# Side-chain swaps in a nanobody designed against eukaryotic translation initiation factor 1

The target was eukaryotic translation initiation factor 1: MSAIQNLHSFDPFADASKGDDLLPAGTEDYIHIRIQQRNGRKTLTTVQGIADDYDKKKLVKAFKKKFACNGTVIEHPEYGEVIQLQGDQRKNICQFLVEIGLAKDDQLKVHGF

Starting nanobody, numbered sequentially along the chain: QVQLVESGGGLVQAGGSLRLSCAASGRTYDIVQMGWFRQAQGKEREFVATIWEFGPRTYYTNSVKGRFTISRDDATNTVYLQMNSLKPEDTAIYYCAAKTTLGSRFGMPESEYNYWGQGTQVTVSS

This is the structural model for those sequences.
Amino acid sequence: MSAIQNLHSFDPFADASKGDDLLPAGTEDYIHIRIQQRNGRKTLTTVQGIADDYDKKKLVKAFKKKFACNGTVIEHPEYGEVIQLQGDQRKNICQFLVEIGLAKDDQLKVHGF
Amino acid sequence: QVQLVESGGGLVQAGGSLRLSCAASGRTYDIVQMGWFRQAQGKEREFVATIWEFGPRTYYTNSVKGRFTISRDDATNTVYLQMNSLKPEDTAIYYCAAKTTLGSRFGMPESEYNYWGQGTQVTVSS
């Protein structure tokens, strides 16, 4: 099994954001929800841009219970604390964030493959 | 199953302070928001304050802003209501309440709260 599949060799933001570099100013103000696949066996969902005054460790605890998935908070050199969940949790995260009032629909950007 | 137990009520002179406590037990990891409501004799129960489980965000009814502070101690699963500059109009039974599912954006309507404590009396004499 190849060791290149660990988290340190994988940047979930590399390709998902580049297609949107020509978007109007303000796309950096969104909460970005991305899906990434590693070695074709596991899908990861990342959540970037939740304001610093939220307790992201508590959010992950709730996500793990409600979505029946693993998850953690990771430190990204550019984006700071980012939530990472196993599986494709894009719909679940969007529903939850809007429901708790953390975000409006128009503040969420869901990135594809 | 969530149980809520309020404490800290009592008799206080106008201008005084009280701190109410609400200890949560049972399936506390299901709680997404906690709040305080009050009911004066002969009136409908009204919203006082609420706190989100996932951060410091709080909301208050206008009549208590600047006087009351809601806070949370995660280690003890306890929510507090610090009540300062109390007025006779603050006299009421104070209820702690918890939501386990989200509803409206601000979480103020009492119909959204799934669990309720038994209440603690606060009496403010003039």

All structures and outcomes were computed, so statements about binding describe predicted interface quality and were not tested experimentally.

## Phe54Trp + Thr100Ile

In the starting binder, Phe54 of CDR2 lay against target Lys58, Leu59 and Ala62 and shared a backbone hydrogen bond with target Asp55. Thr100 of CDR3 had no stable contact. The variant ranked worse and was dropped. It could not be placed reliably on the target. The larger indole may have fitted poorly against the target helix, although the swaps were not separated.

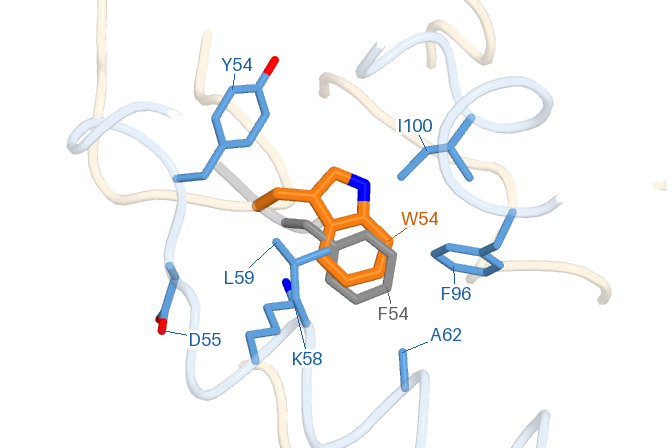
Phe54Trp, with the old side chain in gray, the new one in orange and target residues, including Lys58, Leu59 and Ala62, in blue. In every panel, a dashed line is a polar contact in that particular model; the description keeps to bonds found in a majority of the models.

## Gly55Asn + Arg57Ser

Both swaps fell in CDR2, where Gly55 grazed target Asp53 and Asp55, and Arg57 just reached Asp53. The pair was expected to reduce affinity, so the starting design remained the parent. No dependable binding mode emerged. Removing a positive charge beside this acidic target loop was one plausible cause.

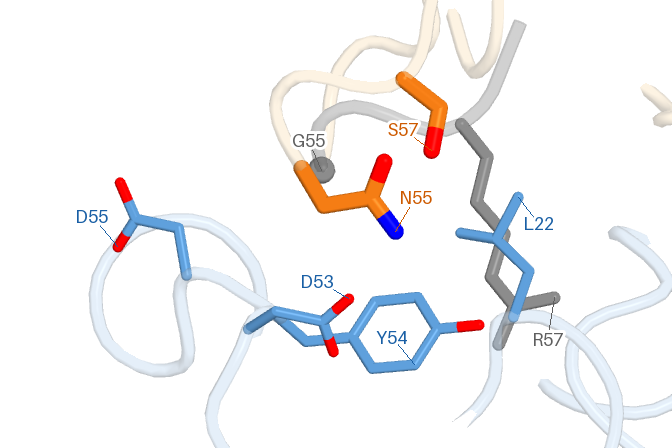
Gly55Asn + Arg57Ser beside target Asp53, Tyr54 and Asp55.

## Glu53Asp + Phe54Leu

Binder Glu53 rested against target Lys58, forming a salt bridge and a backbone hydrogen bond, while Phe54 covered the adjoining helix surface. This variant ranked below the parent and was not kept. Its position on the target was uncertain. Both swaps preserved chemical character but reduced size, suggesting that reach mattered at one or both sites.

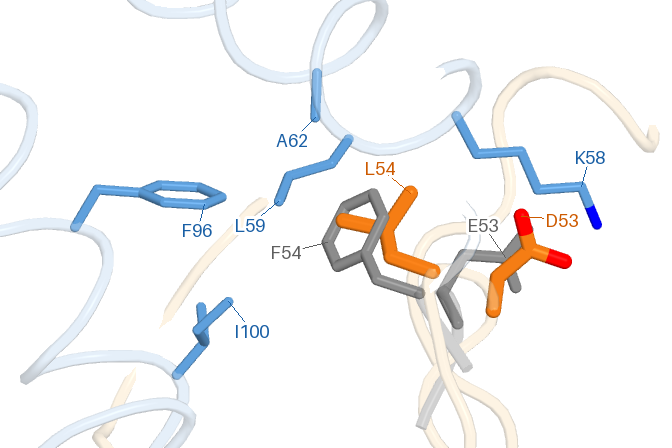
Glu53Asp + Phe54Leu with target Lys58, Leu59, Ala62, Phe96 and Ile100.

## Phe54Pro + Arg57Lys

Binder Phe54 supplied both helix contacts and a backbone bond to target Asp55, whereas Arg57 only brushed target Asp53. The swaps ranked worse, leaving the parent in place. The model did not settle on a complex. Proline lacks both an aromatic ring and an amide hydrogen, so it could have disturbed either role of Phe54.

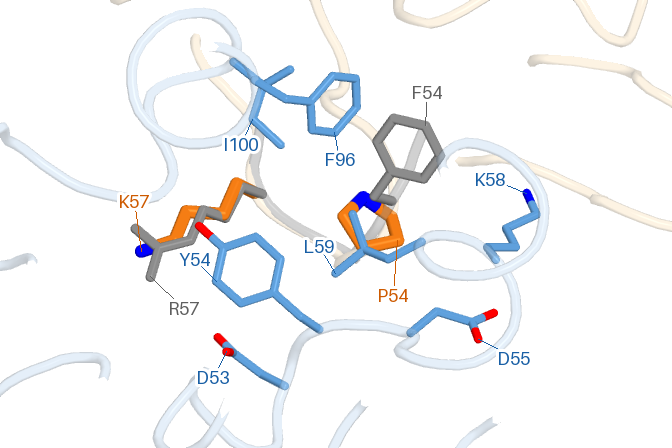
Phe54Pro + Arg57Lys laid onto the parent's pose, near target Asp53, Asp55, Lys58 and Leu59.

## Val32Arg + Phe54Glu

Val32 of CDR1 had no persistent partner, and binder Phe54 sat against target Lys58, Leu59 and Ala62. Affinity was predicted to fall, and the parent was retained. No trustworthy arrangement was found. A carboxylate near target Leu59 would probably be costly to desolvate, though Arg32 may also have contributed.

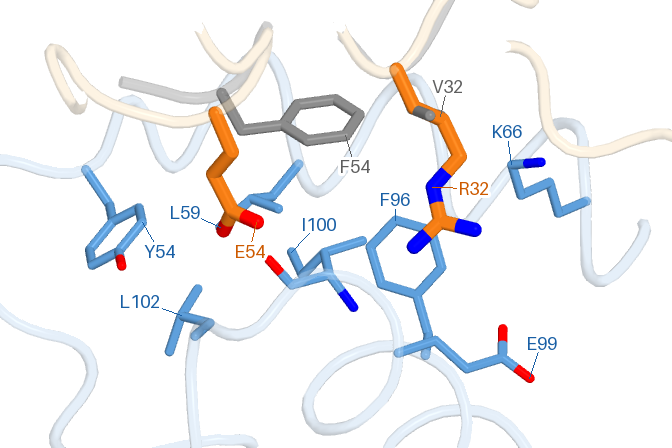
Val32Arg + Phe54Glu laid onto the parent's pose, near target Leu59, Phe96, Glu99 and Ile100.

## Thr100Gln + Thr101Arg

Neither of these CDR3 threonines touched the target consistently. The variant ranked better and became the parent. Gln100 still had no steady partner, while Arg101 made slight contact with target Glu99. A long cationic side chain may have suited that acidic residue, but so light a contact explained the gain only in part.

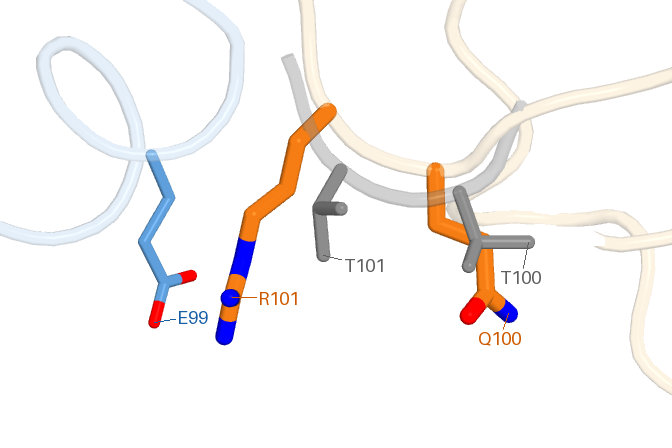
Thr100Gln + Thr101Arg near target Glu99, with the old binder laid onto the new pose.

## Tyr29Phe + Glu53Lys

Tyr29 of CDR1 leaned on target Lys65 and Lys66, and binder Glu53 held its salt bridge and backbone bond to target Lys58. Together the swaps were expected to reduce affinity, and both were discarded. The modelled placement was unreliable. Lys53 may have repelled target Lys58, although loss of the tyrosine hydroxyl could not be excluded as a cause.

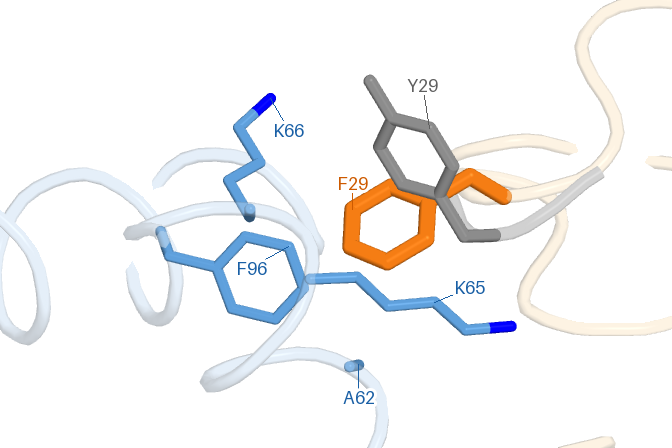
Tyr29Phe with target Ala62, Lys65, Lys66 and Phe96.

## Pro56Ile + Arg57Leu

In the parent, Pro56 skimmed target Asp53, and Arg57 formed a salt bridge with it. The variant ranked far worse and was set aside. It adopted no well-defined pose. Aliphatic side chains could not replace the charge pairing, and losing proline may also have loosened the CDR2 turn.

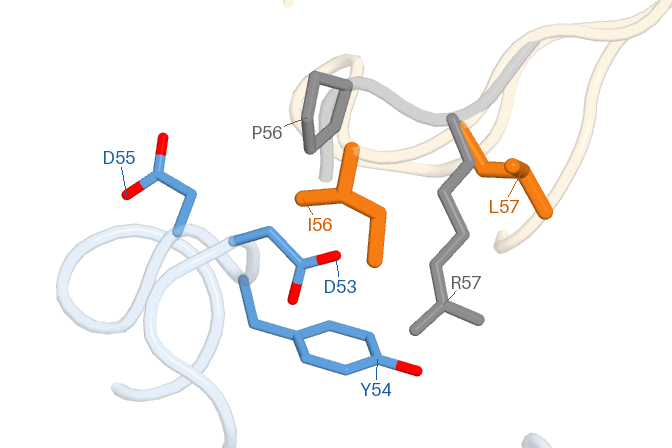
Pro56Ile + Arg57Leu laid onto the parent's pose, beside target Asp53, Tyr54 and Asp55.

## Glu53Met

Binder Glu53 engaged target Lys58 through a salt bridge and a backbone hydrogen bond. This single swap was expected to enhance affinity and was carried forward. Met53 kept the backbone bond, while binder Tyr29 gained contact with target Phe96, and binder Arg101 with target Ile100. The salt bridge thus appeared dispensable. A neutral, flexible side chain may have let the neighbouring loops settle against these hydrophobic residues.

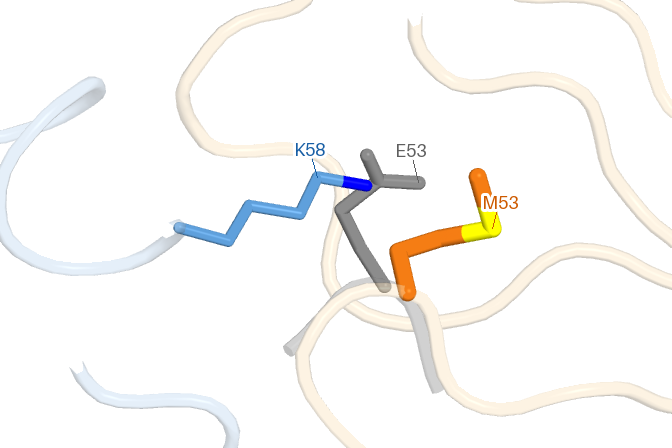
Glu53Met beside target Lys58.

## Gln100Thr + Phe106Arg

In CDR3, Gln100 lightly touched target Glu99 and Ile100, and Phe106 had no regular contact. The result ranked worse, so the parent stood. Thr100 made the same light contacts, and Arg106 found no stable partner. Binder Asp30 gained a salt bridge to target Lys66, but both it and Tyr29 lost contact with target Phe96. The new charge pair may not have repaid that lost packing.

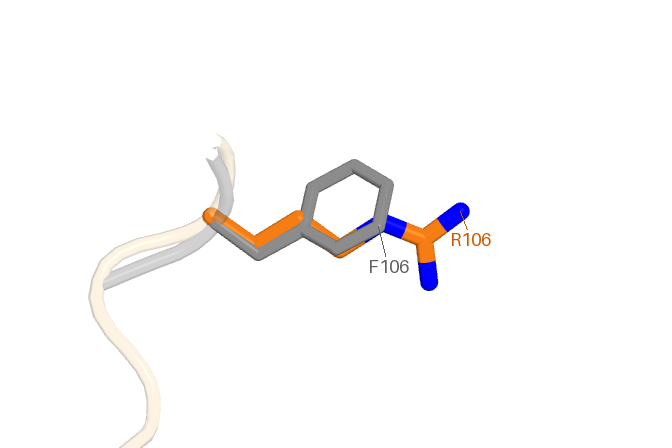
Phe106Arg, with the old binder laid onto the new pose and no target residue close enough to draw.

## Asp30Asn + Gly55Arg

Binder Asp30 lay against target Phe96, while Gly55 only skirted target Asp53, Tyr54 and Asp55. Ranking above the parent, this variant replaced it. Asn30 kept the Phe96 contact. Arg55 stretched along target Asp53 and Tyr54, forming a salt bridge with the former and a hydrogen bond with the latter.

Nearby, binder Phe54 took over from Trp52 in touching target Tyr54, and binder Arg57 lost its bridge to Asp53. Binder Arg101 exchanged packing against target Gly101 for Glu99. Arg55 seemed the likelier source of the gain, since its charge and hydrogen-bond donors matched the loop, but this variant did not isolate it.

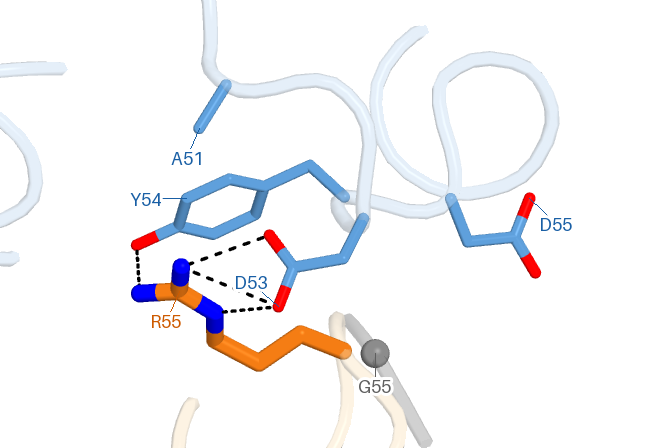
Gly55Arg with target Ala51, Asp53, Tyr54 and Asp55.

## Arg55Tyr

Binder Arg55 was salt-bridged to target Asp53 and hydrogen-bonded to target Tyr54. Replacing it alone was expected to reduce affinity sharply, and arginine was retained. Tyr55 still touched Tyr54 but made neither polar interaction, and the binder shifted. Its Phe54, Pro56 and Arg101 lost packing against target Tyr54, Asp53 and Glu99, respectively, though Arg101 regained target Gly101. Bulk alone apparently could not substitute for the guanidinium group.

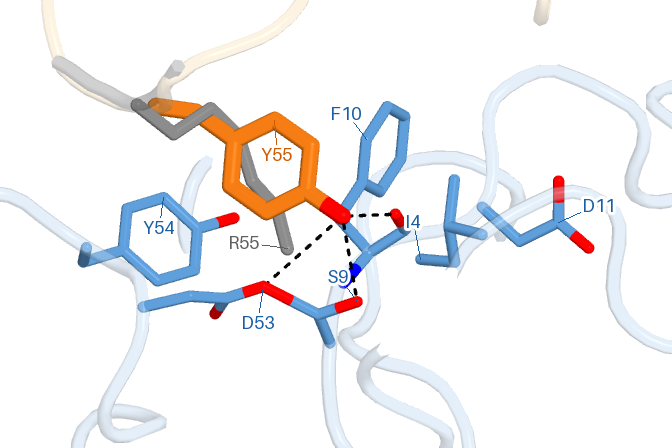
Arg55Tyr near target Phe10, Asp11, Asp53 and Tyr54, with the old binder laid onto the new pose.

## Tyr29His + Pro56Ile

Binder Tyr29 nestled among target Ala62, Lys65, Lys66 and Phe96, and Pro56 rested on target Asp53. The pair ranked far below the parent and was not adopted. In a shifted pose, His29 touched only Lys66, while Ile56 made a backbone hydrogen bond with Asp53. Binder Asn30 and Phe54 lost target Phe96 and Tyr54, respectively. New contacts, including a salt bridge from framework Arg72 to target Asp55, did not compensate. The smaller, more polar histidine may have filled its site poorly, though proline loss was also suspect.

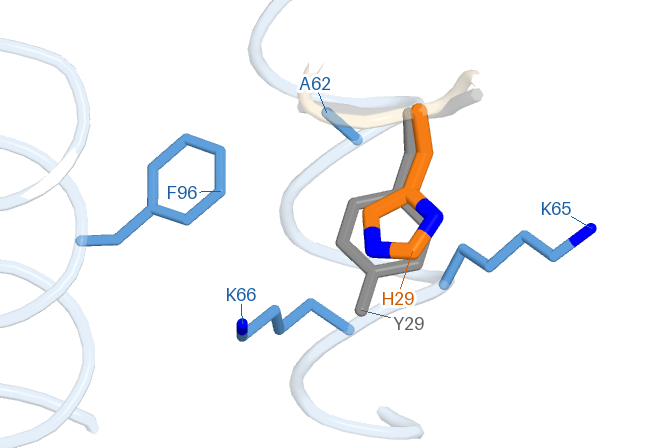
Tyr29His with target Ala62, Lys65, Lys66 and Phe96.

## Arg105Ser + Phe106Arg

Arg105 and Phe106 of CDR3 both lacked lasting target contacts. The variant ranked better and was taken as the new parent. Neither new residue engaged the target steadily, and binder Arg101 merely moved its packing from target Glu99 to Gly101. The contacts did not explain the gain. Phe106Arg had also appeared in a variant that ranked worse, so it could not be credited alone.

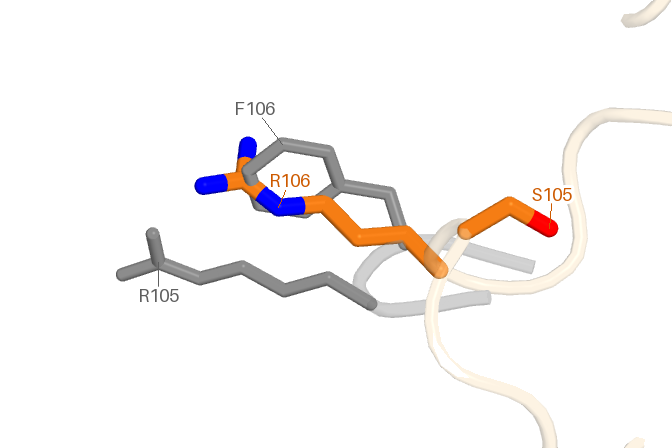
Arg105Ser + Phe106Arg, with no target residue near enough to show.

## Arg55Ser + Pro56Gly

Binder Arg55 held target Asp53 and Tyr54, with Pro56 also against Asp53. A large loss of affinity was predicted, and the parent was kept. The variant had no reliable docking position. Serine offered neither the reach nor the charge of arginine, and glycine probably made the turn more flexible.

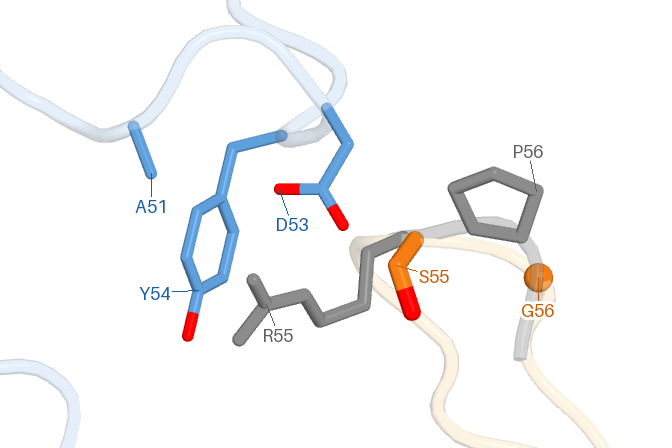
Arg55Ser + Pro56Gly laid onto the parent's pose, near target Ala51, Asp53 and Tyr54.

## Arg55Gly + Arg101Phe

Binder Arg55 engaged target Asp53 and Tyr54. Binder Arg101 hydrogen-bonded to the backbone of target Val98 and Glu99 and lay against Ile100 and Gly101. This variant ranked far worse and was rejected. The binder moved, with Gly55 only grazing target Asp53 and Asp55, and Phe101 touching just target Glu99. Binder Phe54 also lost target Tyr54. Polar interactions disappeared at both sites, and either loss could have driven the result.

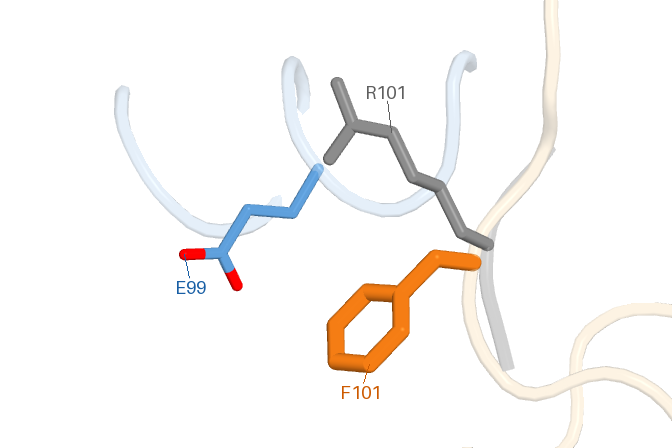
Arg101Phe beside target Glu99, with the old binder laid onto the new pose.

## Phe54Met + Leu102Ile

Binder Phe54 contacted target Tyr54, Lys58, Leu59 and Ala62, while binder Leu102 touched target Gly101. Their backbones bonded to target Asp55 and Ile100, respectively. The swaps were expected to reduce affinity substantially and were not carried forward. Both backbone bonds survived, and Ile102 added contact with target Leu102. However, Met54 no longer reached Lys58 or Ala62, and binder Tyr29 lost target Phe96. A flexible thioether probably covered the helix less well than a flat ring, though Ile102 may have shared responsibility.

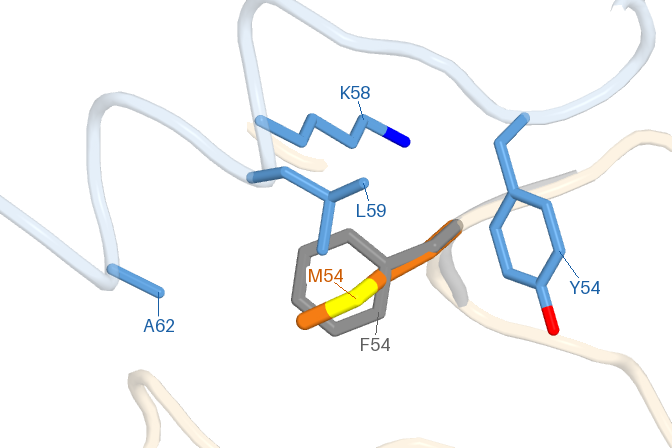
Phe54Met with target Tyr54, Lys58, Leu59 and Ala62, the old binder laid onto the new pose.

## Asp30Asn + Glu53Met + Gly55Arg + Thr100Gln + Thr101Arg + Arg105Ser + Phe106Arg

The best design combined these swaps. It ranked far better than the starting nanobody, and its interface was predicted with confidence.

Final sequence: QVQLVESGGGLVQAGGSLRLSCAASGRTYNIVQMGWFRQAQGKEREFVATIWMFRPRTYYTNSVKGRFTISRDDATNTVYLQMNSLKPEDTAIYYCAAKQRLGSSRGMPESEYNYWGQGTQVTVSS

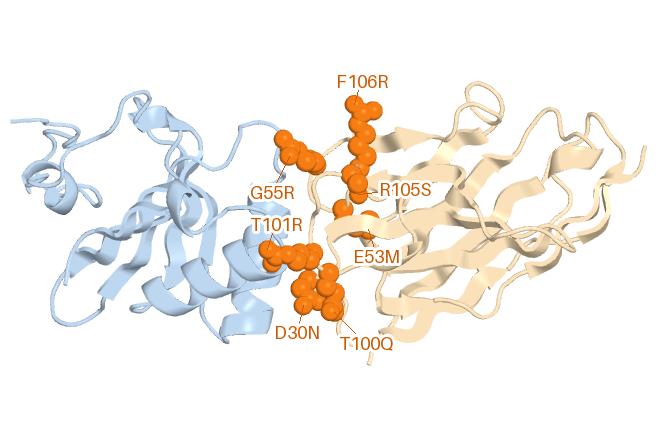
The whole final complex, with the target in pale blue, the binder in pale orange and side chains differing from the start as orange spheres.

The predictions favored a CDR2 that matched both the target's helix and its acidic loop. This meant a phenyl ring at binder position 54, arginine at 55 to pair with target Asp53 and Tyr54, and proline at 56, although positions 54 and 56 were only changed alongside others. At binder position 53, neutral methionine was preferred to glutamate, while framework Asp74 still supplied a salt bridge to target Lys58.

In CDR1, the favored design placed the aromatic Tyr29 and neighbouring Asn30 against target Phe96, with Val32 against target Ile100. In CDR3, it used a long hydrogen-bond donor, Arg101, to reach the target backbone at Val98 and Glu99, supported by a backbone bond from binder Leu102 to target Ile100.

The predictions disfavored variants that replaced binder Phe54 or Tyr29, removed the charge at 55 or 101, gave up Pro56, or drew CDR1 away from target Phe96, even when a new salt bridge formed elsewhere.